Engineer: The target is a C-type lysozyme inhibitor domain-containing protein from Hyphomicrobiales: MAVLTLVCGCVDEPKRAPAPAVTNVAAAPSVAGVYDCAEDGRIQVDLTGAGIRVTEADGSVLELPASPPGQQTRFGEGVSAIVIEGREALYMRGRREPWTCTR

The starting antibody Fv, numbered sequentially along each chain, is: VH: EVQLVESGGGLVQPGGSLRLSCAASGFTSPLDGTHWVRQAPGKGLEWVASIYPGLGSTYYADSVKGRFTISADTSKNTAYLQMNSLRAEDTAVYYCARRYSGSSGGNLYYWGQGTLVTVSS VL: DIQMTQSPSSLSASVGDRVTITCRASQSIGSDLAWYQQKPGKAPKLLIYSASSLASGVPSRFSGSRSGTDFTLTISSLQPEDFATYYCQQYYDFFSYTFGQGTKVEIK

Here is the predicted structure of the unmutated complex.
Amino acid sequence: MAVLTLVCGCVDEPKRAPAPAVTNVAAAPSVAGVYDCAEDGRIQVDLTGAGIRVTEADGSVLELPASPPGQQTRFGEGVSAIVIEGREALYMRGRREPWTCTR
Amino acid sequence: EVQLVESGGGLVQPGGSLRLSCAASGFTSPLDGTHWVRQAPGKGLEWVASIYPGLGSTYYADSVKGRFTISADTSKNTAYLQMNSLRAEDTAVYYCARRYSGSSGGNLYYWGQGTLVTVSS
Amino acid sequence: DIQMTQSPSSLSASVGDRVTITCRASQSIGSDLAWYQQKPGKAPKLLIYSASSLASGVPSRFSGSRSGTDFTLTISSLQPEDFATYYCQQYYDFFSYTFGQGTKVEIK
Repeated sequence: MAVLTLVCGCVDEPKRAPAPAVTNVAAAPSVAGVYDCAEDGRIQVDLTGAGIRVTEADGSVLELPASPPGQQTRFGEGVSAIVIEGREALYMRGRREPWTCTR
Repeated sequence: EVQLVESGGGLVQPGGSLRLSCAASGFTSPLDGTHWVRQAPGKGLEWVASIYPGLGSTYYADSVKGRFTISADTSKNTAYLQMNSLRAEDTAVYYCARRYSGSSGGNLYYWGQGTLVTVSS
Repeated sequence: DIQMTQSPSSLSASVGDRVTITCRASQSIGSDLAWYQQKPGKAPKLLIYSASSLASGVPSRFSGSRSGTDFTLTISSLQPEDFATYYCQQYYDFFSYTFGQGTKVEIK
């Protein structure tokens, strides 16, 4: 039972986001691309059917659904998430401190 | 130039409440978080709480969970720490801090001057 | 929580001395380690981030290094303005930052 927690400092605990029934692709072309995370390297964000795929510099891959479904700038599952605003992204990788990245 | 200014400290009795503010100027990223770090008299540094408004997430040290609430008003570039059920051991100078802009986290580069909270009968 | 054990708790040194402060993490934290300097009545000042990277405006006599879970702050030639308390801090676990207990560097 892994649900992204977006409010109230919860650890691995879901908060307030209803999960509407969604089967559509919630991808905006403006979020895909290469984001520079400064000292932490670069990440590649690609669109998928239900969200996005993040590829890190070491080749590891994380797929994140839109959260909530239909969201075009917030993607997450469990303790991992990415929020994109314009050219900036905040990329949270498990319990690790989020990376601030730009494209 | 980036500045952080804390306010709201003071003397309060045990069980009381205070609200601290951290006003920021010169920052350009609404996604970055604000952190509170405290220092009891003659003691070391202790992280208290963090908020990342872009993620909608908050994090707390075990010593303050359930008693303290961190929040933010991004339109005012200000973070708040609501402190309830205060105890003598919460007596400290409270600093707010933020990461160096555009960098990966944990390296708290910007610090306010601190605001003193004294919890005493 | 990740415990950060700093040593020594205090030391006395003379201007010009080489000073070494160590910090040990209770588990692997990669290079997610920062060092801070704090003078009485003042906020902490970031010296080192990512274990070995010098923060902007920090003199080159300060350096940091890592060997496994052991981290070292070195001041190659101590100056009068370096008498302060020094703290390490891990930021590997975003849910619970922790600091070392501090090392007070005093003039001999």

Analyst: All structures and binding effects here are computed, not measured.

Engineer: Does light-chain Phe95 to Thr improve the fit with the target?

Analyst: No, predicted binding worsens. In CDR-L3, Phe95 rests against target Arg95, while the variant has no reliable pose. Threonine may be too small to cover arginine's long side chain.

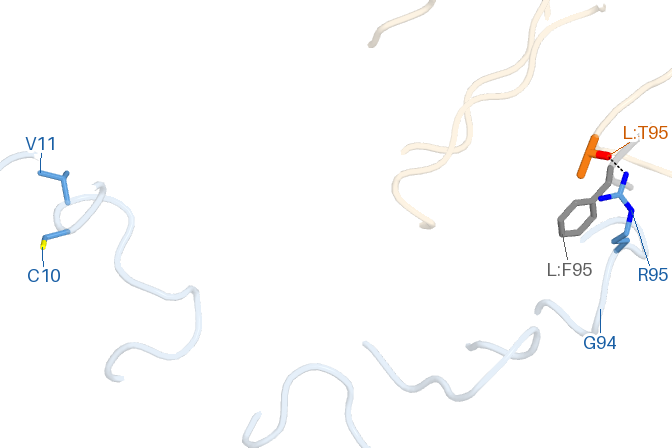
Light-chain Phe95 to Thr near target Arg95, with the old side chain gray, the new orange and target residues blue. The close-ups each come from a single predicted structure, whose polar contacts are dashed; the text goes by what most predictions agree on, which may be fewer bonds.

Engineer: Do heavy-chain Asp32 to Asn and light-chain Tyr49 to Trp and Phe94 to Trp help or hurt?

Analyst: They are predicted to hurt. Originally, Asp32 grazes target Thr100, Tyr49 hydrogen-bonds to target Glu39, and Phe94 lies along target Arg96, Glu97 and Pro98. The variant cannot be placed confidently, so the cause is unclear.

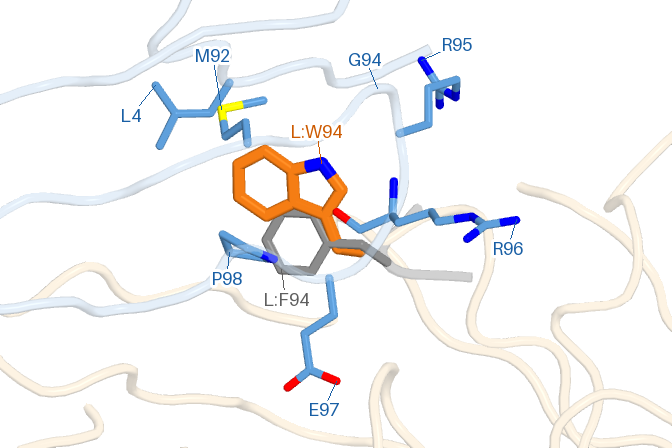
Light-chain Phe94 to Trp beside target Arg95 through Pro98.

Engineer: Rate heavy-chain Leu55 to Asp and Gly56 to Lys, with light-chain Phe94 to Ile, for affinity.

Analyst: Negative, by prediction, with an uncertain pose. Gly56 has no steady contact, but Leu55 in CDR-H2 sits on target Leu90 and Met92. Charge may suit that hydrophobic patch poorly, though no replacement is isolated.

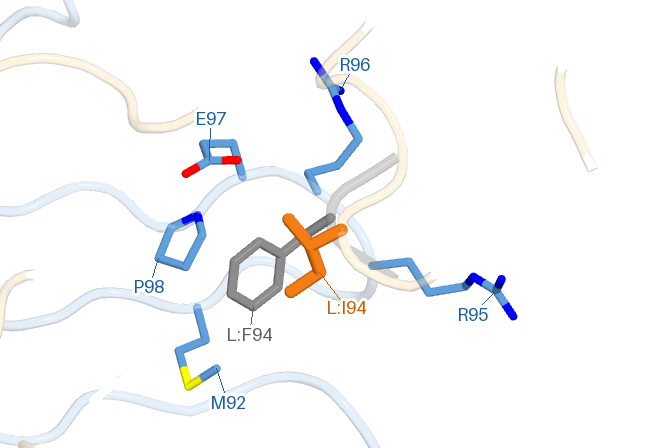
Light-chain Phe94 to Ile near target Met92 and Arg95 through Pro98.

Engineer: How would binding shift with light-chain Asp32 to Glu?

Analyst: It is not expected to shift. Either acid at this CDR-L1 position forms a salt bridge with target Arg96.

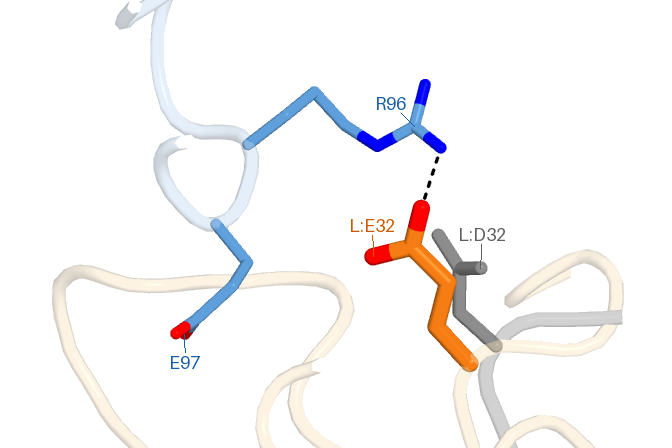
Light-chain Asp32 to Glu beside target Arg96 and Glu97.

Engineer: What does light-chain Phe94 to Ser do to affinity?

Analyst: It raises predicted affinity, and this becomes the current lead. Serine gives up the ring's packing, keeps the backbone hydrogen bond to target Arg95, and adds bonds to the backbone of target Arg95 and Arg96. A small hydroxyl side chain seems to suit this loop.

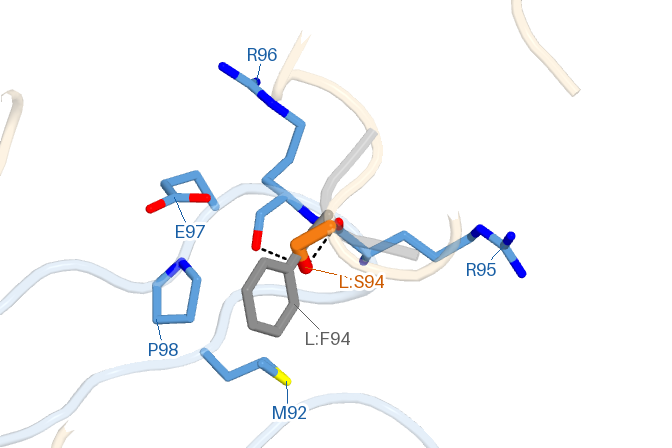
Light-chain Phe94 to Ser beside target Arg95 through Pro98.

Engineer: Does light-chain Ser50 to Leu improve complementarity?

Analyst: No, modelled binding is about unchanged, so Ser50 stays. Leucine in CDR-L2 presses against target Glu39, which serine only brushes, but heavy-chain Leu55 loses contact with target Ala81.

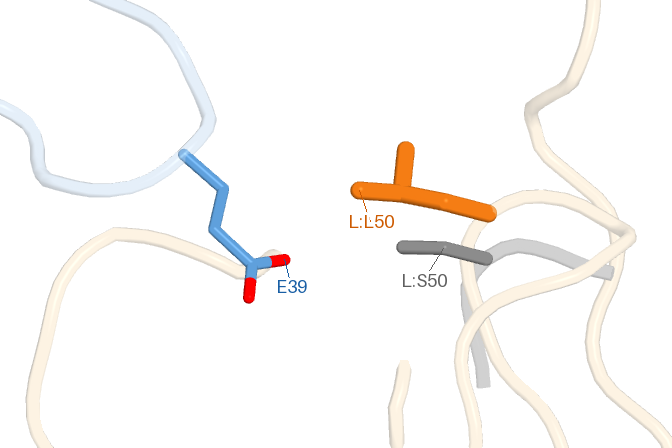
Light-chain Ser50 to Leu beside target Glu39.

Engineer: Do heavy-chain Tyr52 to Asn and light-chain Tyr49 to Ser, Ser50 to Ile and Asp93 to Ala help or hurt?

Analyst: They hurt badly in the prediction, leaving no dependable pose. Tyr49 and Ser50 only skim target Glu39. Likelier causes are losing Tyr52's ring against target Leu90 and Pro98, and Asp93's salt bridge with target Arg95.

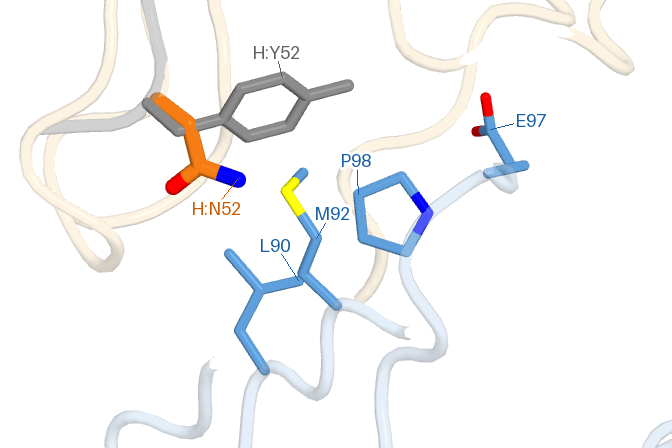
Heavy-chain Tyr52 to Asn, laid onto the earlier design's pose, near target Leu90 and Pro98.

Engineer: How does light-chain Asp32 to Arg rate?

Analyst: Strongly positive for predicted affinity, making it the current lead. The salt bridge to target Arg96 gives way to bridges with target Asp40 and Glu97. The backbones of heavy-chain Gly106 and light-chain Tyr92 also gain hydrogen bonds to target Glu97, although light-chain Tyr97 loses its own. Since glutamate changed little here, positive charge reaching the target's acids probably explains the gain.

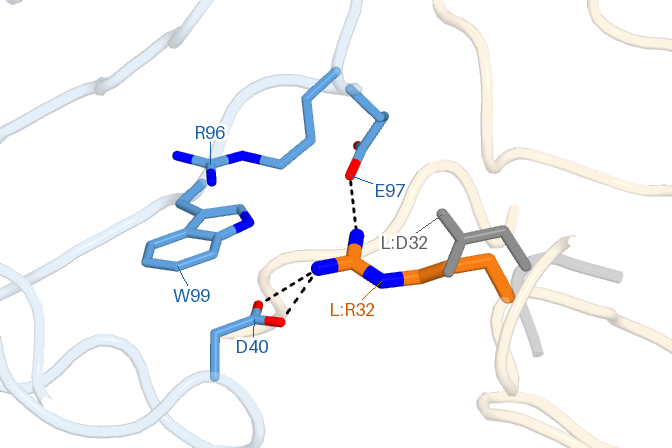
Light-chain Asp32 to Arg among target Asp40, Arg96 and Glu97.

Engineer: How would binding shift with heavy-chain Tyr52 to Trp, Gly54 to Ala, Arg99 to Lys and Ser104 to Gly?

Analyst: Predicted binding hardly moves, and the current lead stands. Trp52 covers the same patch as tyrosine, and Ala54's backbone bonds to target Arg74. In CDR-H3, Lys99 loses arginine's salt bridge to target Glu97 and hydrogen bonds to target Pro98 and Thr100, while Gly104 loses serine's bond to target Asp40. Gains and losses may cancel.

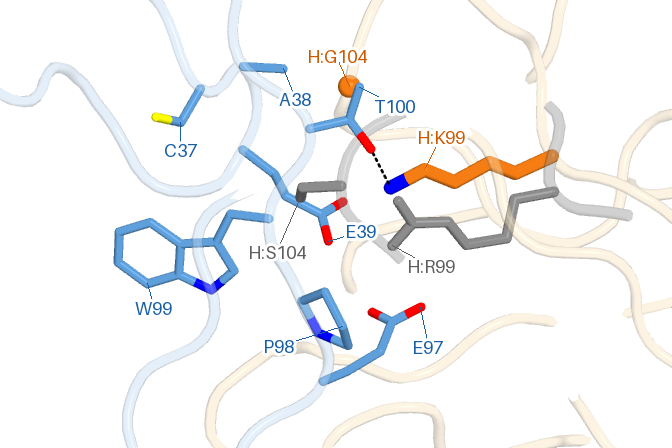
Heavy-chain Ser104 to Gly and Arg99 to Lys near target Ala38 and Glu97 through Thr100.

Engineer: What do heavy-chain Leu55 to Ala, Gly105 to Glu and Gly106 to Arg, with light-chain Arg32 to Ala, do to affinity?

Analyst: They lower predicted affinity sharply, and the pose becomes uncertain. The alanines remove Arg32's salt bridges and the leucine side chain that spans target Ala81, Val83, Leu90 and Met92. Both glycines adjoin target Glu97, where larger residues might not fit. Any of these could contribute.

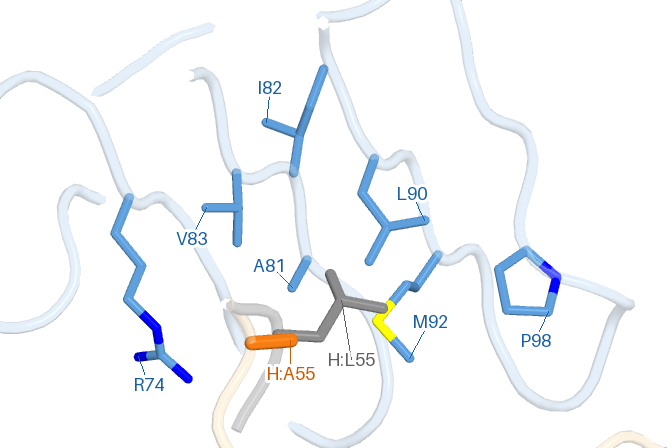
Heavy-chain Leu55 to Ala near target Ala81, Val83, Leu90 and Met92.

Engineer: Do heavy-chain Tyr52 to Trp, Ser101 to Ala and Ser104 to Gly, with light-chain Tyr91 to Leu, improve the fit?

Analyst: Yes, computed binding improves, and all carry forward into the current lead. Gly104 trades serine's contacts with target Asp40 and Trp99 for a backbone-to-backbone hydrogen bond with target Thr100. Trp52 still covers target Leu90 and Pro98, while positions 101 and 91 make little contact before or after. Keeping heavy-chain Arg99 may matter this time, but the credit cannot be divided.

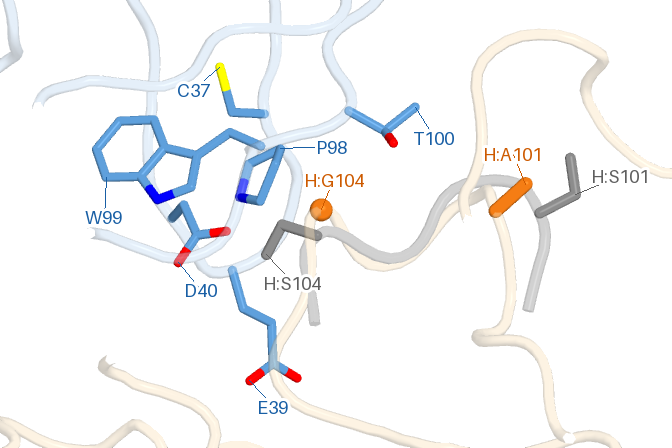
Heavy-chain Ser104 to Gly and Ser101 to Ala near target Asp40, Trp99 and Thr100.

Engineer: Does light-chain Ser94 to Thr help or hurt?

Analyst: Neither, by prediction, so serine stays. Threonine keeps the hydrogen bonds to the target loop and adds packing against target Met92 and Pro98. Heavy-chain Gly104 loses its backbone bond, perhaps offsetting that.

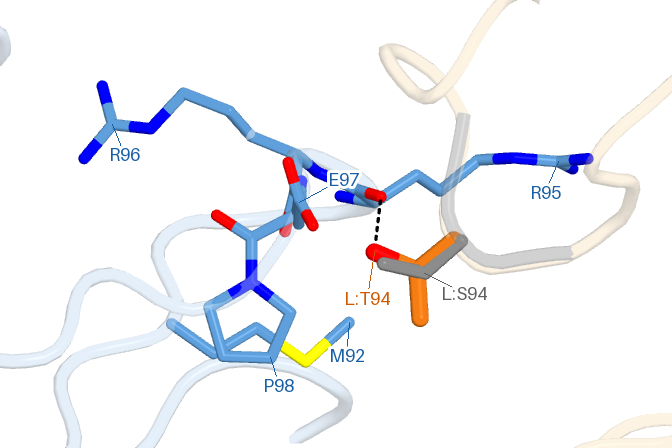
Light-chain Ser94 to Thr near target Met92 and Arg95 through Pro98, with the old binder laid onto the new pose.

Engineer: Rate heavy-chain Trp52 to Tyr, Gly54 to Lys and Ala101 to Asn, with light-chain Phe95 to Ile.

Analyst: Strongly negative for predicted affinity. Lys54 swaps a backbone bond to target Arg74 for a salt bridge with target Glu85. Tyr52 and Ile95 keep their predecessors' partners, and Asn101 has no steady contact. However, heavy-chain Gly104 and Gly106 and light-chain Ser94 lose hydrogen bonds, suggesting a poorer fit overall.

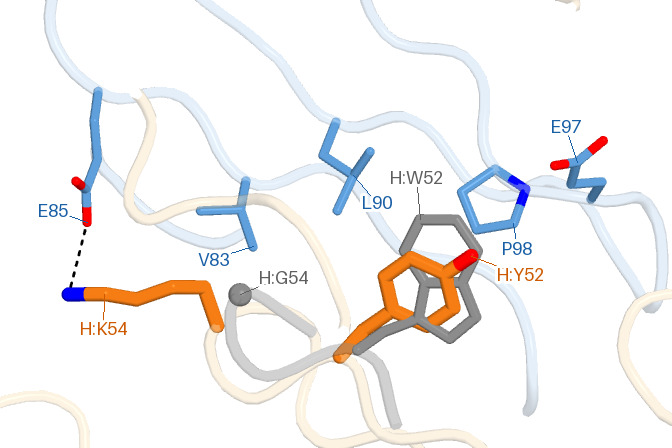
Heavy-chain Trp52 to Tyr and Gly54 to Lys near target Val83, Glu85, Leu90 and Pro98.

Engineer: How would binding shift with heavy-chain Pro30 to Ser and Gly54 to Ala, plus light-chain Ser53 to Asn?

Analyst: It is expected to strengthen, making this the current lead. Ala54 keeps the backbone bond to target Arg74. Like their predecessors, Ser30 only grazes target Glu85 and Asn53 target Glu39. These contacts do not explain the gain.

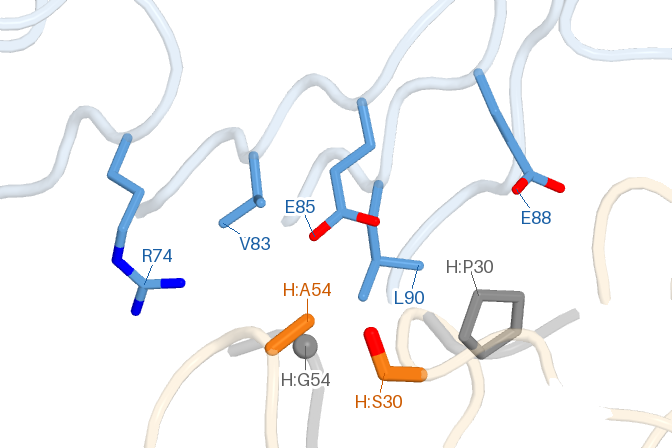
Heavy-chain Gly54 to Ala and Pro30 to Ser near target Arg74 and Glu85.

Engineer: What do heavy-chain Gly104 to Gln and light-chain Tyr49 to Asn, Leu91 to Ala and Asp93 to Lys do to affinity?

Analyst: They lower predicted affinity greatly. Gln104 bonds to target Cys37, Glu39 and Thr100, Asn49 replaces packing against target Glu39 with a hydrogen bond, and Ala91 stays peripheral. But Lys93 breaks the salt bridge with target Arg95, putting like charges close together, and heavy-chain Gly106 and light-chain Ser94 lose bonds to target Glu97. Those losses may dominate.

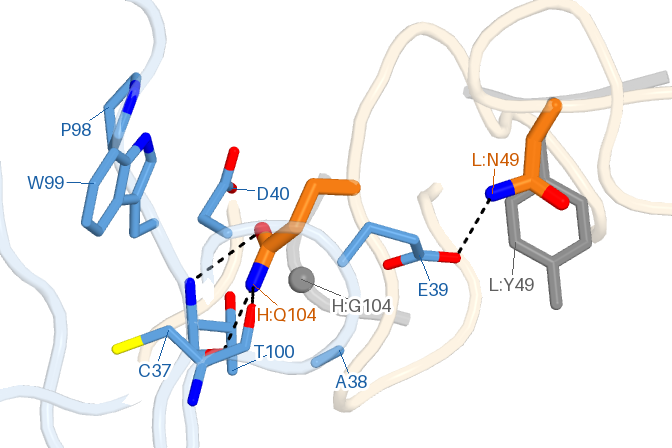
Heavy-chain Gly104 to Gln and light-chain Tyr49 to Asn near target Cys37, Glu39 and Thr100.

Engineer: Do heavy-chain Arg99 to Lys and Gly104 to Ala, with light-chain Leu91 to Phe, improve complementarity?

Analyst: No, predicted binding worsens. Lys99 retains only the hydrogen bond to target Thr100, and Ala104 exchanges its backbone bond for packing against target Ala38 and Glu39. Phe91 now leans on target Glu97, but light-chain Ser94 loses hydrogen bonds. The added packing apparently cannot compensate.

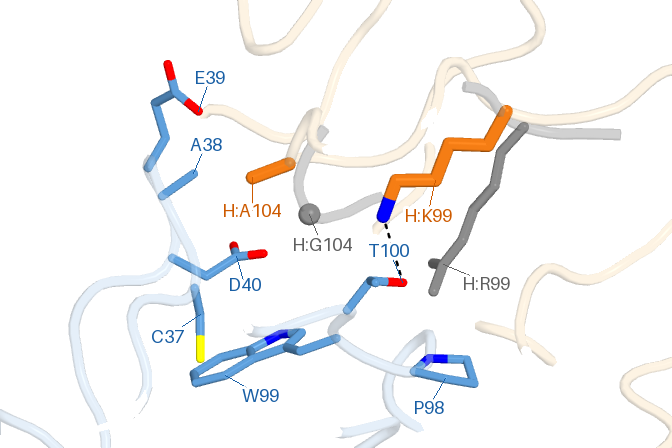
Heavy-chain Gly104 to Ala and Arg99 to Lys near target Ala38, Glu39 and Thr100.

Engineer: Which design is best overall?

Analyst: The current lead, predicted to bind far better than the start. It carries heavy-chain Ser30, Trp52, Ala54, Ala101 and Gly104, and light-chain Arg32, Asn53, Leu91 and Ser94.

Its sequence is: VH: EVQLVESGGGLVQPGGSLRLSCAASGFTSSLDGTHWVRQAPGKGLEWVASIWPALGSTYYADSVKGRFTISADTSKNTAYLQMNSLRAEDTAVYYCARRYAGSGGGNLYYWGQGTLVTVSS VL: DIQMTQSPSSLSASVGDRVTITCRASQSIGSRLAWYQQKPGKAPKLLIYSASNLASGVPSRFSGSRSGTDFTLTISSLQPEDFATYYCQQLYDSFSYTFGQGTKVEIK

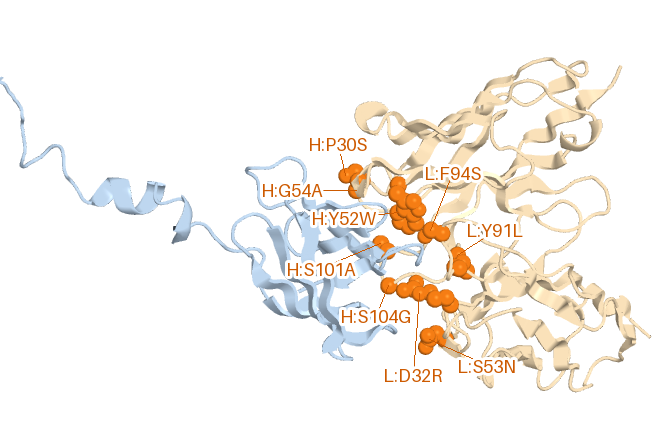
The whole final complex, with the target pale blue, the binder pale orange and side chains that differ from the start as orange spheres.

Engineer: What does this target want from a binder?

Analyst: The predictions favor a close polar fit along target Arg95 through Thr100. That means arginine at light-chain 32 for target Asp40 and Glu97, arginine at heavy-chain 99 for target Glu97, Pro98 and Thr100, and a small hydroxyl residue at light-chain 94 for the loop's backbone. Target Arg95 pairs with light-chain Asp93 and Phe95, while heavy-chain Gly104 and Gly106 bond through their backbones.

Alongside, the hydrophobic surface of target Leu90, Met92 and Pro98 suits an aromatic at heavy-chain 52 and leucines at heavy-chain 31 and 55.

The predictions discourage shrinking light-chain Phe95 to threonine. Less certainly, since these changes came in combinations, they discourage removing the salt bridges, enlarging those glycines, or putting small or polar residues against the hydrophobic patch. Extra contacts appear to offer little when they cost existing backbone hydrogen bonds.